The target is a lipoyl domain-containing protein from Comamonadaceae.

Target sequence: MRRELLVPKLGLTMAEGTLVEWMVKPGDAFRADQSIFVIESEKAATEIPAEADGTLLEITAELGATLAVGTVIGFWDDGAAGAGATAGAPSPPTSAQPPAPA

Starting minibinder sequence: SRELRIIRRALRDPRVARIVRFYERPYREGDSREELREILRLDRRYFERVLSRLGISYEEFLRAMARNPRYRAVFEEPYEIFLELQ

Folding the sequences together gives this model.
Amino acid sequence: MRRELLVPKLGLTMAEGTLVEWMVKPGDAFRADQSIFVIESEKAATEIPAEADGTLLEITAELGATLAVGTVIGFWDDGAAGAGATAGAPSPPTSAQPPAPA
Amino acid sequence: SRELRIIRRALRDPRVARIVRFYERPYREGDSREELREILRLDRRYFERVLSRLGISYEEFLRAMARNPRYRAVFEEPYEIFLELQ
């Protein structure tokens, strides 16, 4: 399932944060609790962990941007729509030729 | 000394230097031990990760800063809080 990745509210008075680092890139798989990006508030630079296993699909905000809490900064796939899907989808096939006629 | 070498190596890294500046800033509101405890909680993973990439233990860095005459006014209380949280 495609889900939004948002600037989180890290404290009661936080209205905005600065996106300072990505720790994964589009196409990367990640595990629950794995750090995905870093938000800088007035007080601290904080790693933001993934809430579930998933894959980062795209990034929609620039590094260094100061963004309001709740701003969409990317999208990720949690795999929920494909529950029970097998891992390790095959690579595109290499051409295999049938035996040549004698 | 070992502690001085740790501090010099760590502060050369711009990410460490930036984190240290957060601790050096005066807080006009909520300048309490509880606010400092929250700051340590919020930055622990990132701070530790950046130091780890430099081969520096988080505890060792905090201890070195708390014992250094230049930085102890800023880091003595953070180090005490770190010890309480262990």
């Amino acid at each position: 399932m495609r889900r939004e990745l948002l600037v989180p509210k890290l404290g009661l008075t936080m209205a905005e944060g600065t996106l300072v680092e990505w720790m994964v890139k589009p196409g990367d798989a990640f595990r629950a609790d794995q750090s995905i990006f870093v938000i800088e508030s007035e007080k601290a630079a904080t790693e933001i962990p993934a809430e579930a296993d998933g894959t980062l699909l795209e990034i929609t905000a620039e590094l260094g941007a100061t963004l309001a809490v709740g701003t969409v900064i990317g999208f990720w796939d949690d795999g929920a729509a494909g529950a029970g899907a097998t891992a390790g989808a095959p690579s595109p096939p290499t051409s295999a030729q049938p035996p040549a006629p004698a | 000394s070992r502690e001085l070498r740790i501090i010099r190596r760590a502060l050369r890294d711009p990410r460490v230097a930036r984190i240290v500046r957060f601790y050096e800033r005066p807080y006009r509101e909520g300048d309490s031990r509880e606010e400092l405890r929250e700051i340590l909680r919020l930055d622990r993973r990132y701070f530790e990760r950046v130091l780890s990439r430099l081969g520096i233990s988080y505890e060792e860095f905090l201890r070195a800063m708390a014992r250094n005459p230049r930085y102890r006014a800023v880091f003595e209380e953070p180090y005490e809080i770190f010890l309480e949280l262990q």

All structures and binding outcomes described here are computational predictions, not measurements.

## Step 1: I39D

I39, in the binder's third helix, rests against target K43. Replacing it with aspartate is predicted to be strongly deleterious, and the variant has no reliable placement on the target. An acid beside a lysine looks attractive, but aspartate gives up isoleucine's nonpolar surface and brings negative charge toward a loop that also carries target E42.

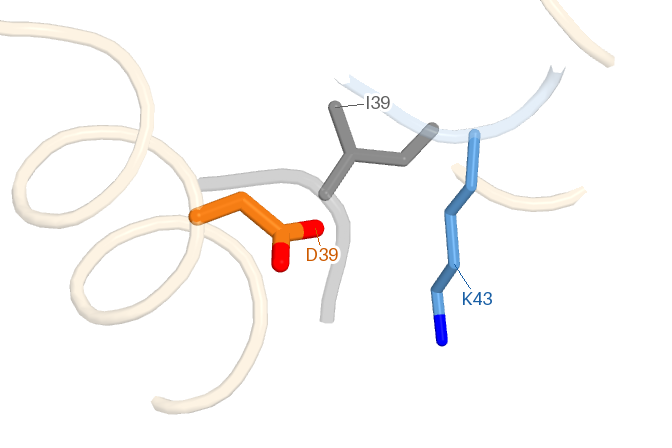
I39D beside target K43, with the old side chain in gray, the new one in orange and target residues in blue. Each close-up shows one of several predicted models, with close polar atoms joined by dashes; only those that persist from model to model count as bonds in the text.

## Step 2: R15H

R15, in the binder's second helix, forms a salt bridge with target E21. With histidine here, the design ranks far worse. Its position on the target becomes uncertain, plausibly because histidine is shorter and mostly uncharged, making it a poor partner for glutamate.

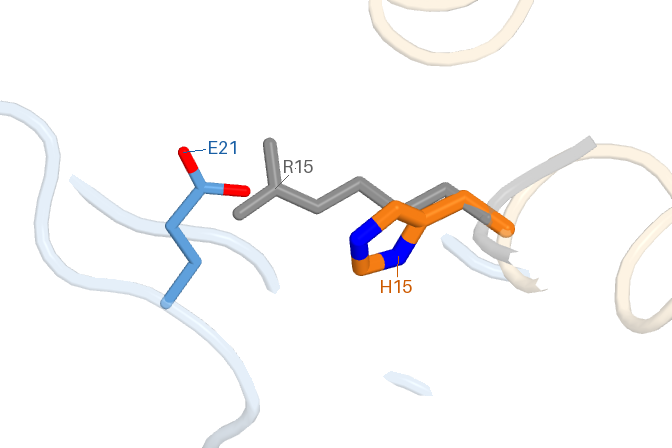
R15H and target E21.

## Step 3: R45M

Binder R45, in the third helix, forms a salt bridge with target D33, hydrogen-bonds to its backbone and lies against E47. Methionine sharply reduces predicted binding and leaves no dependable model of the complex. It can mimic arginine's nonpolar stem, so the loss probably lies in the charged, hydrogen-bonding tip.

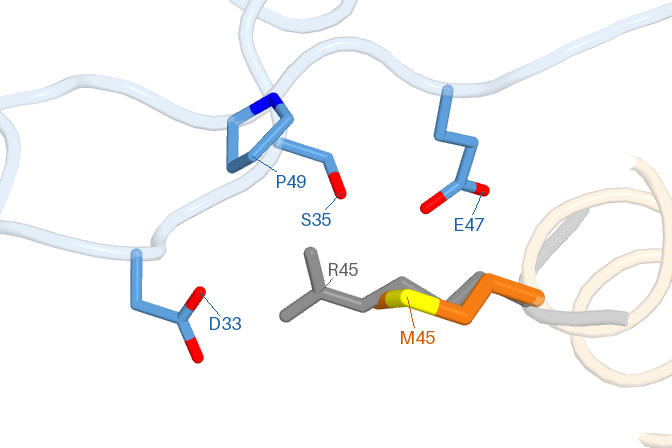
R45M overlaid on the earlier design's pose, with target D33, S35, E47 and P49.

## Step 4: R15M

Methionine now replaces binder R15, the salt-bridge partner of target E21. This variant is predicted to bind much worse, and its placement is unreliable. Both a neutral ring and a flexible nonpolar chain fall short, suggesting that the starting design depends on positive charge here.

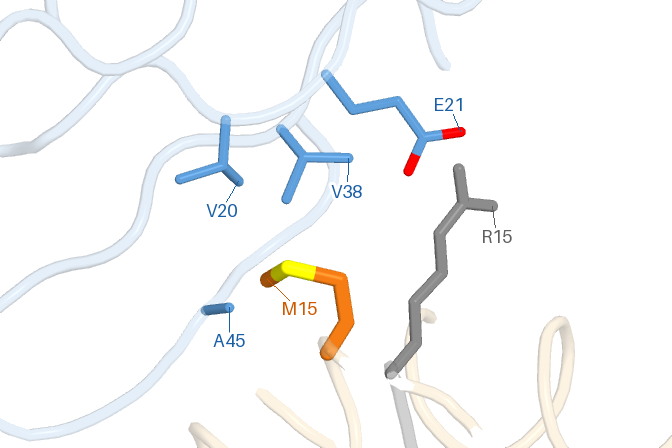
R15M with target V20, E21, V38 and A45.

## Step 5: E38P

Binder E38 sits in the third helix and has no lasting contact with the target. Proline here is predicted to be highly deleterious, with no clear binding arrangement. Proline lacks the backbone NH that helical hydrogen bonding needs, so it may distort the helix that presents binder I39, L42, R45 and Y46.

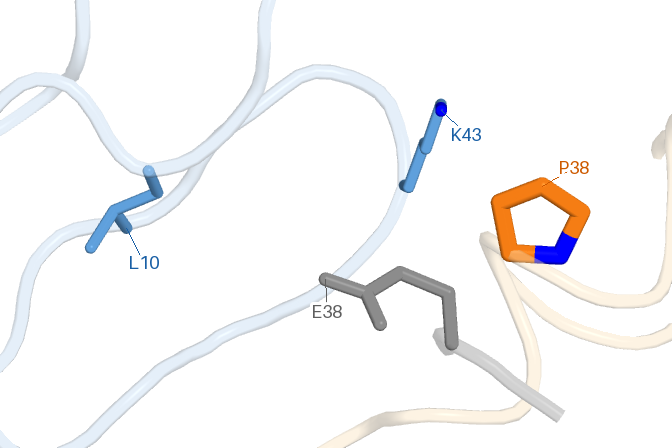
E38P overlaid on the earlier design's pose, with target L10 and K43.

## Step 6: R49A

Further along the third helix, binder R49 lies against target M23 and forms a salt bridge with E47. Trimming it to alanine makes the design rank far worse. No trustworthy complex emerges, probably because a methyl group supplies neither the reach nor the charge for these contacts.

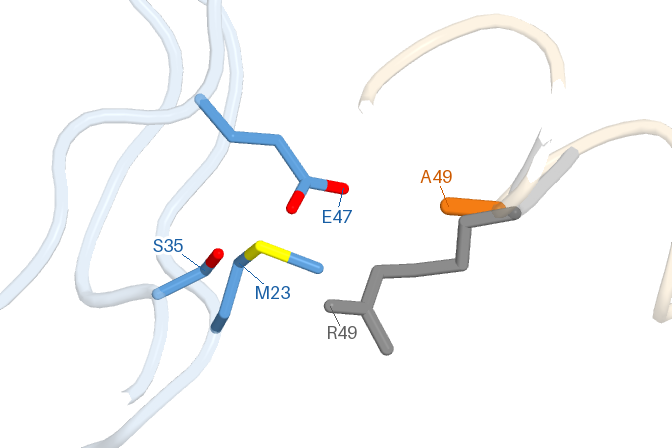
R49A overlaid on the earlier design's pose, with target M23, S35 and E47.

## Step 7: R49K

Lysine keeps a positive charge where binder R49 meets target M23 and E47. Predicted binding is greatly reduced, and the binder's placement is again uncertain. Charge alone appears insufficient: arginine reaches further, and its flat guanidinium group offers more hydrogen bonds.

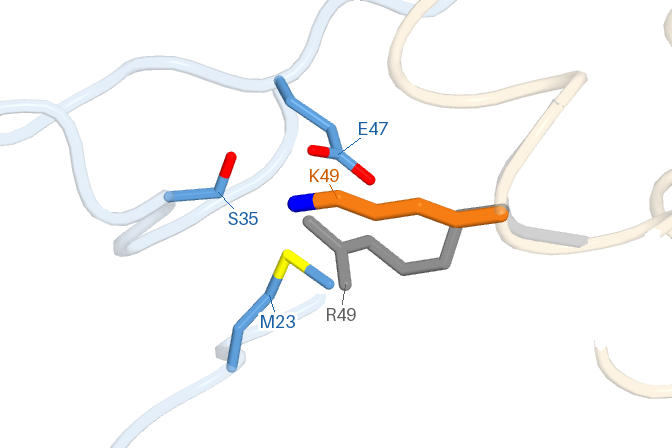
R49K overlaid on the earlier design's pose, with target M23, S35 and E47.

## Step 8: I39Q

Glutamine replaces binder I39, whose contact is with target K43. The replacement is predicted to be strongly beneficial, and this variant becomes the best design so far. Q39 still rests against K43 and adds a hydrogen bond to its backbone. Unlike isoleucine or aspartate, its amide can donate a hydrogen bond, which likely helps anchor the target loop.

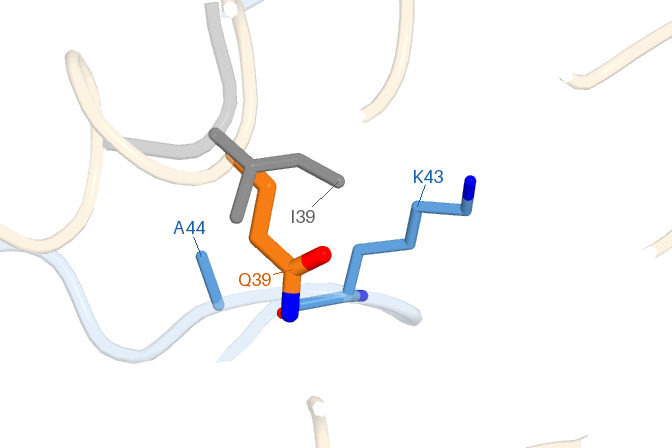
I39Q with target K43 and A44.

## Step 9: R28A

In the design carrying Q39, alanine replaces binder R28, a second-helix residue with no persistent target contact. The variant ranks far worse. A28 makes no regular contact either, so direct interactions do not explain the drop. Losing positive charge near an acidic target is one possibility.

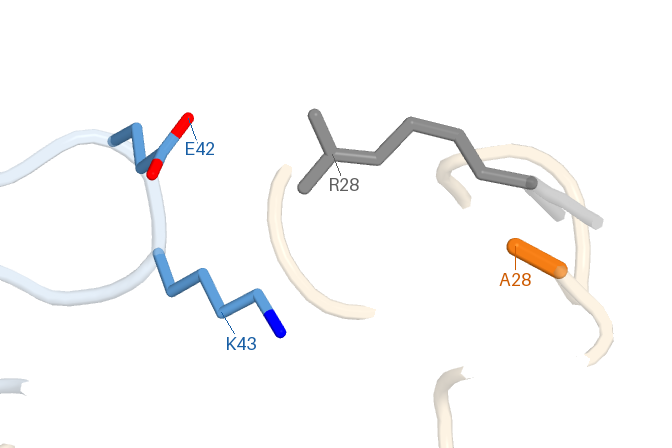
R28A with target E42 and K43.

## Step 10: D31W

D31, in a binder loop, only grazes target K43. With tryptophan in its place, the design is predicted to bind much worse. W31 does settle against K43, but added contact need not be favorable. The replacement removes a negative charge near the lysine and may also disturb the binder's loop.

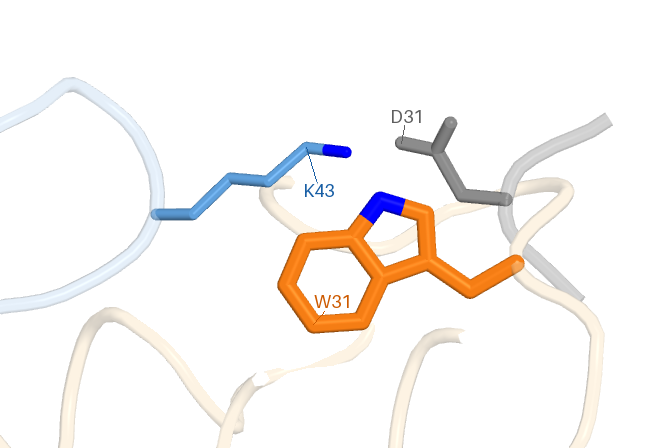
D31W and target K43.

## Step 11: R49Y

Tyrosine takes the place of binder R49, which contacts target M23 and E47. Predicted binding is sharply reduced, and the complex cannot be modelled with confidence. A ring could suit methionine, but it cannot form the salt bridge with E47, which is a likely cost.

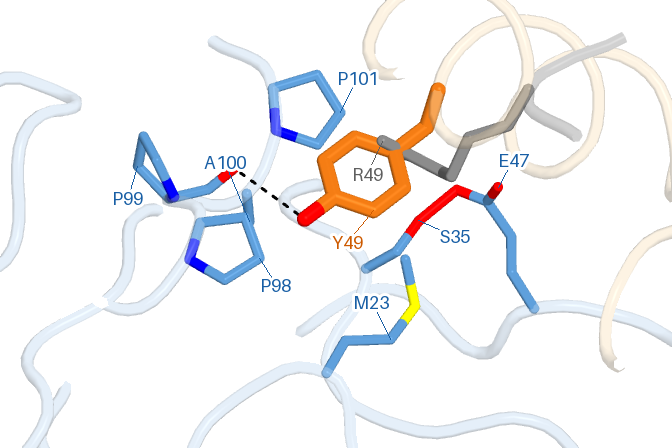
R49Y with target M23, S35 and E47 and the stretch from P98 to P101.

## Step 12: P26A

Binder P26 lies within the second helix and makes no sustained contact with the target. Changing it to alanine improves predicted binding, so A26 joins Q39 in the best design so far. A26 also stays clear of the target, while Q39 keeps its hydrogen bond but no longer packs against K43. The benefit is probably indirect, since alanine favors a regular helix and proline interrupts one.

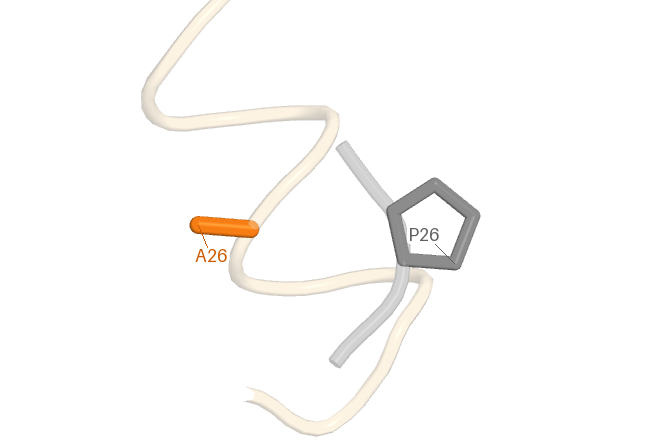
P26A with the old binder overlaid on the new pose and no target residue near enough to draw.

## Step 13: F22W

Binder F22, in the second helix, lies against target E40, E42, K43 and A44. The tryptophan variant ranks better and becomes the best design so far, now carrying W22, A26 and Q39.

W22 packs against E40, K43, A44 and A45 and hydrogen-bonds to the backbone of E42. The larger ring and its NH donor, which phenylalanine lacks, probably fit this loop more fully. Elsewhere, binder R49 takes over from binder R53 in forming a salt bridge with target E21.

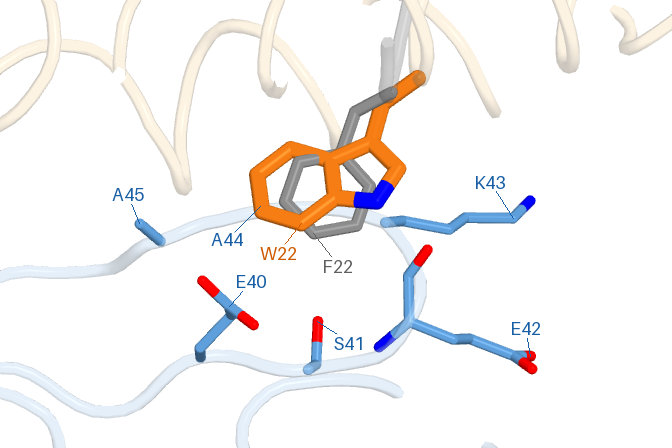
F22W with target E40, S41, E42, K43, A44 and A45.

## Step 14: Q39E

Binder Q39 hydrogen-bonds to the backbone of target K43. Glutamate, almost identical in shape, is predicted to be strongly deleterious and yields no reliable complex. Its carboxylate cannot donate a hydrogen bond to a backbone carbonyl. Together with I39D, this suggests that the site favors a neutral donor over an acid, despite the nearby lysine.

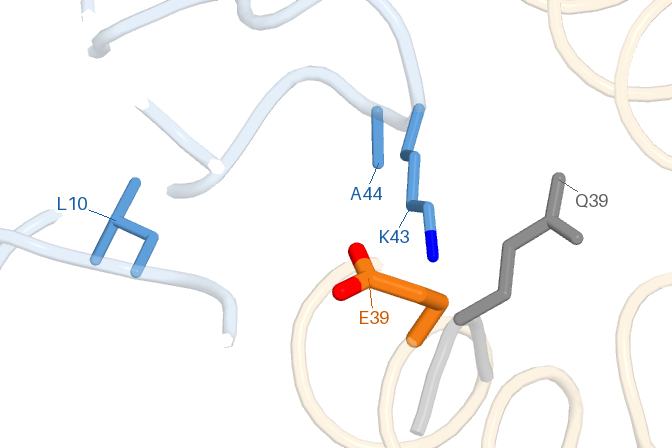
Q39E with target L10, K43 and A44.

## Step 15: Y46W

Binder Y46, in the third helix, sits against target V38, A45 and E47. Enlarging it to tryptophan makes the design rank far worse, with no well-defined position on the target. The double ring may fit poorly against these strand residues, and it also lacks tyrosine's hydroxyl.

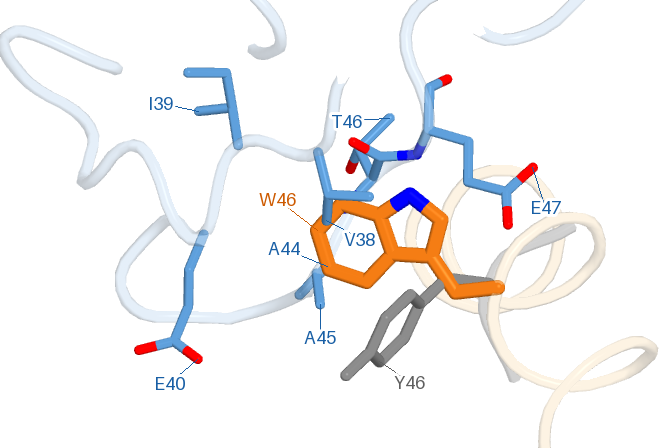
Y46W overlaid on the earlier design's pose, with target V38, I39, E40 and A44 through E47.

## Step 16: W22N

Asparagine replaces binder W22, which covers target E40, K43, A44 and A45 and hydrogen-bonds to the E42 backbone. The variant is predicted to bind far worse. N22 touches only K43, and the salt bridge with target E21 reverts from binder R49 to R53. Asparagine has a donor too, but seems too small to reach the E42 backbone or cover the loop.

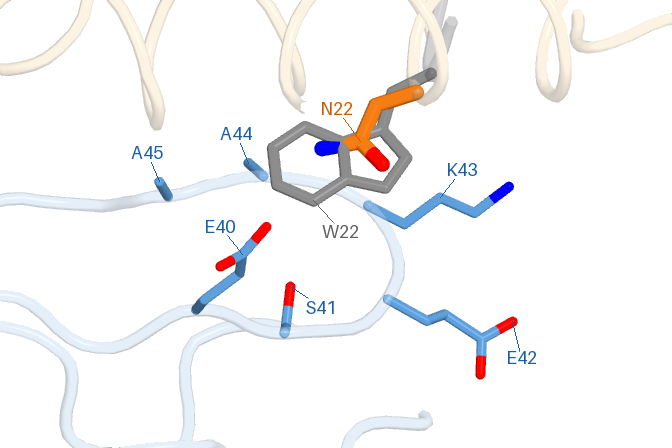
W22N with target E40, S41, E42, K43, A44 and A45.

## Step 17: Y46F

Phenylalanine removes only the hydroxyl from binder Y46, whose ring contacts target V38, A45 and E47. Predicted binding is greatly reduced, and the binder's placement becomes unreliable. The hydroxyl evidently matters, although the current contacts do not show why. Y46 hydrogen-bonds to target E21 in the starting design, but that bond is not a steady feature of the best design so far.

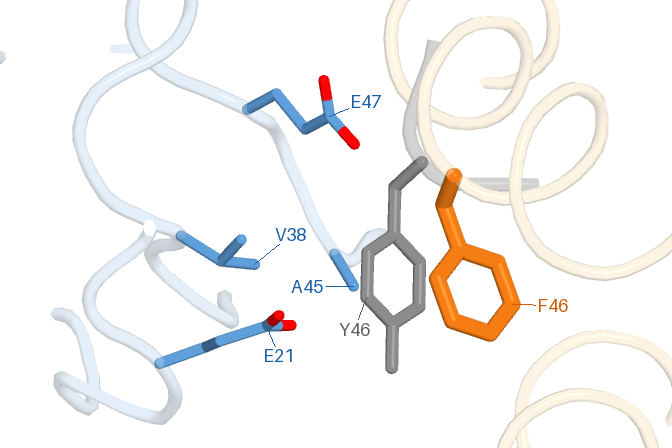
Y46F overlaid on the earlier design's pose, with target E21, V38, A45 and E47.

## Step 18: R49K

Lysine is tried again at binder position 49, where arginine now forms salt bridges with both target E21 and E47 and packs against M23 and E47. The design ranks far worse. K49 keeps the contacts with M23 and E47 but loses E21, while binder D43 comes to touch target A44.

Arginine's broad tip seems better able to span two acids. Lysine also fares poorly in step 7, before R49 bridges to E21, so arginine's reach and shape probably matter beyond that one bond.

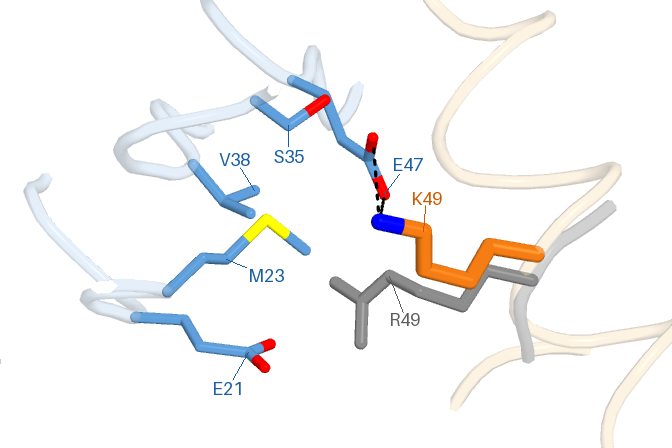
R49K with target E21, M23, S35, V38 and E47.

## What the target wants from a binder

The best design overall carries I39Q, P26A and F22W. It ranks far better than the starting design, and its interface is predicted with confidence.

Final sequence: SRELRIIRRALRDPRVARIVRWYERAYREGDSREELREQLRLDRRYFERVLSRLGISYEEFLRAMARNPRYRAVFEEPYEIFLELQ

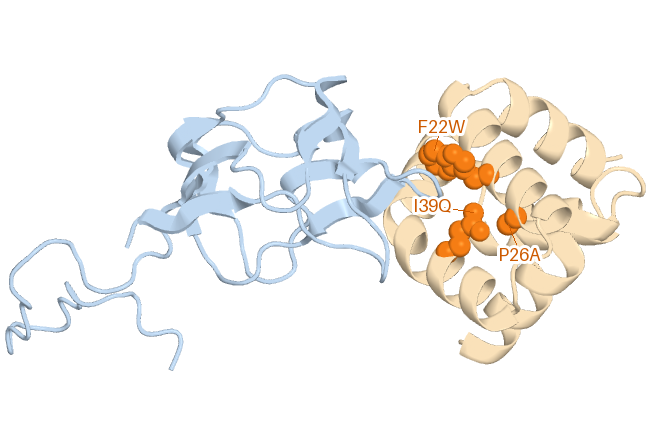
The final complex, with the target in pale blue, the binder in pale orange and side chains that differ from the start as orange spheres.

Around target residues E40 to A45, the predictions favor broad packing combined with hydrogen bonds to the backbone. Binder position 22 suits a large aromatic donor, tryptophan, and position 39 suits a neutral amide, glutamine. In the final model, binder R25 also bonds to the E42 backbone, while binder R18 and D31 form salt bridges with E40 and K43, respectively.

Along the third helix, the predictions favor tyrosine at position 46, against target V38, A45 and E47, and arginines facing the target's acids. Binder R45 engages D33, S35 and E47, and R49 spans E21 and E47 while resting on M23. Binder L42, never varied, contacts target L10 and makes a backbone hydrogen bond to T46. Arginine is also favored at positions 15 and 28, although neither has a steady contact in the final model.

The predictions argue against acids at position 39, a small residue at 22, tryptophan at 31, and proline at helical positions 26 and 38. They also warn against assuming that similar side chains are interchangeable: lysine for R49, phenylalanine for Y46 and glutamate for Q39 all greatly reduce predicted binding.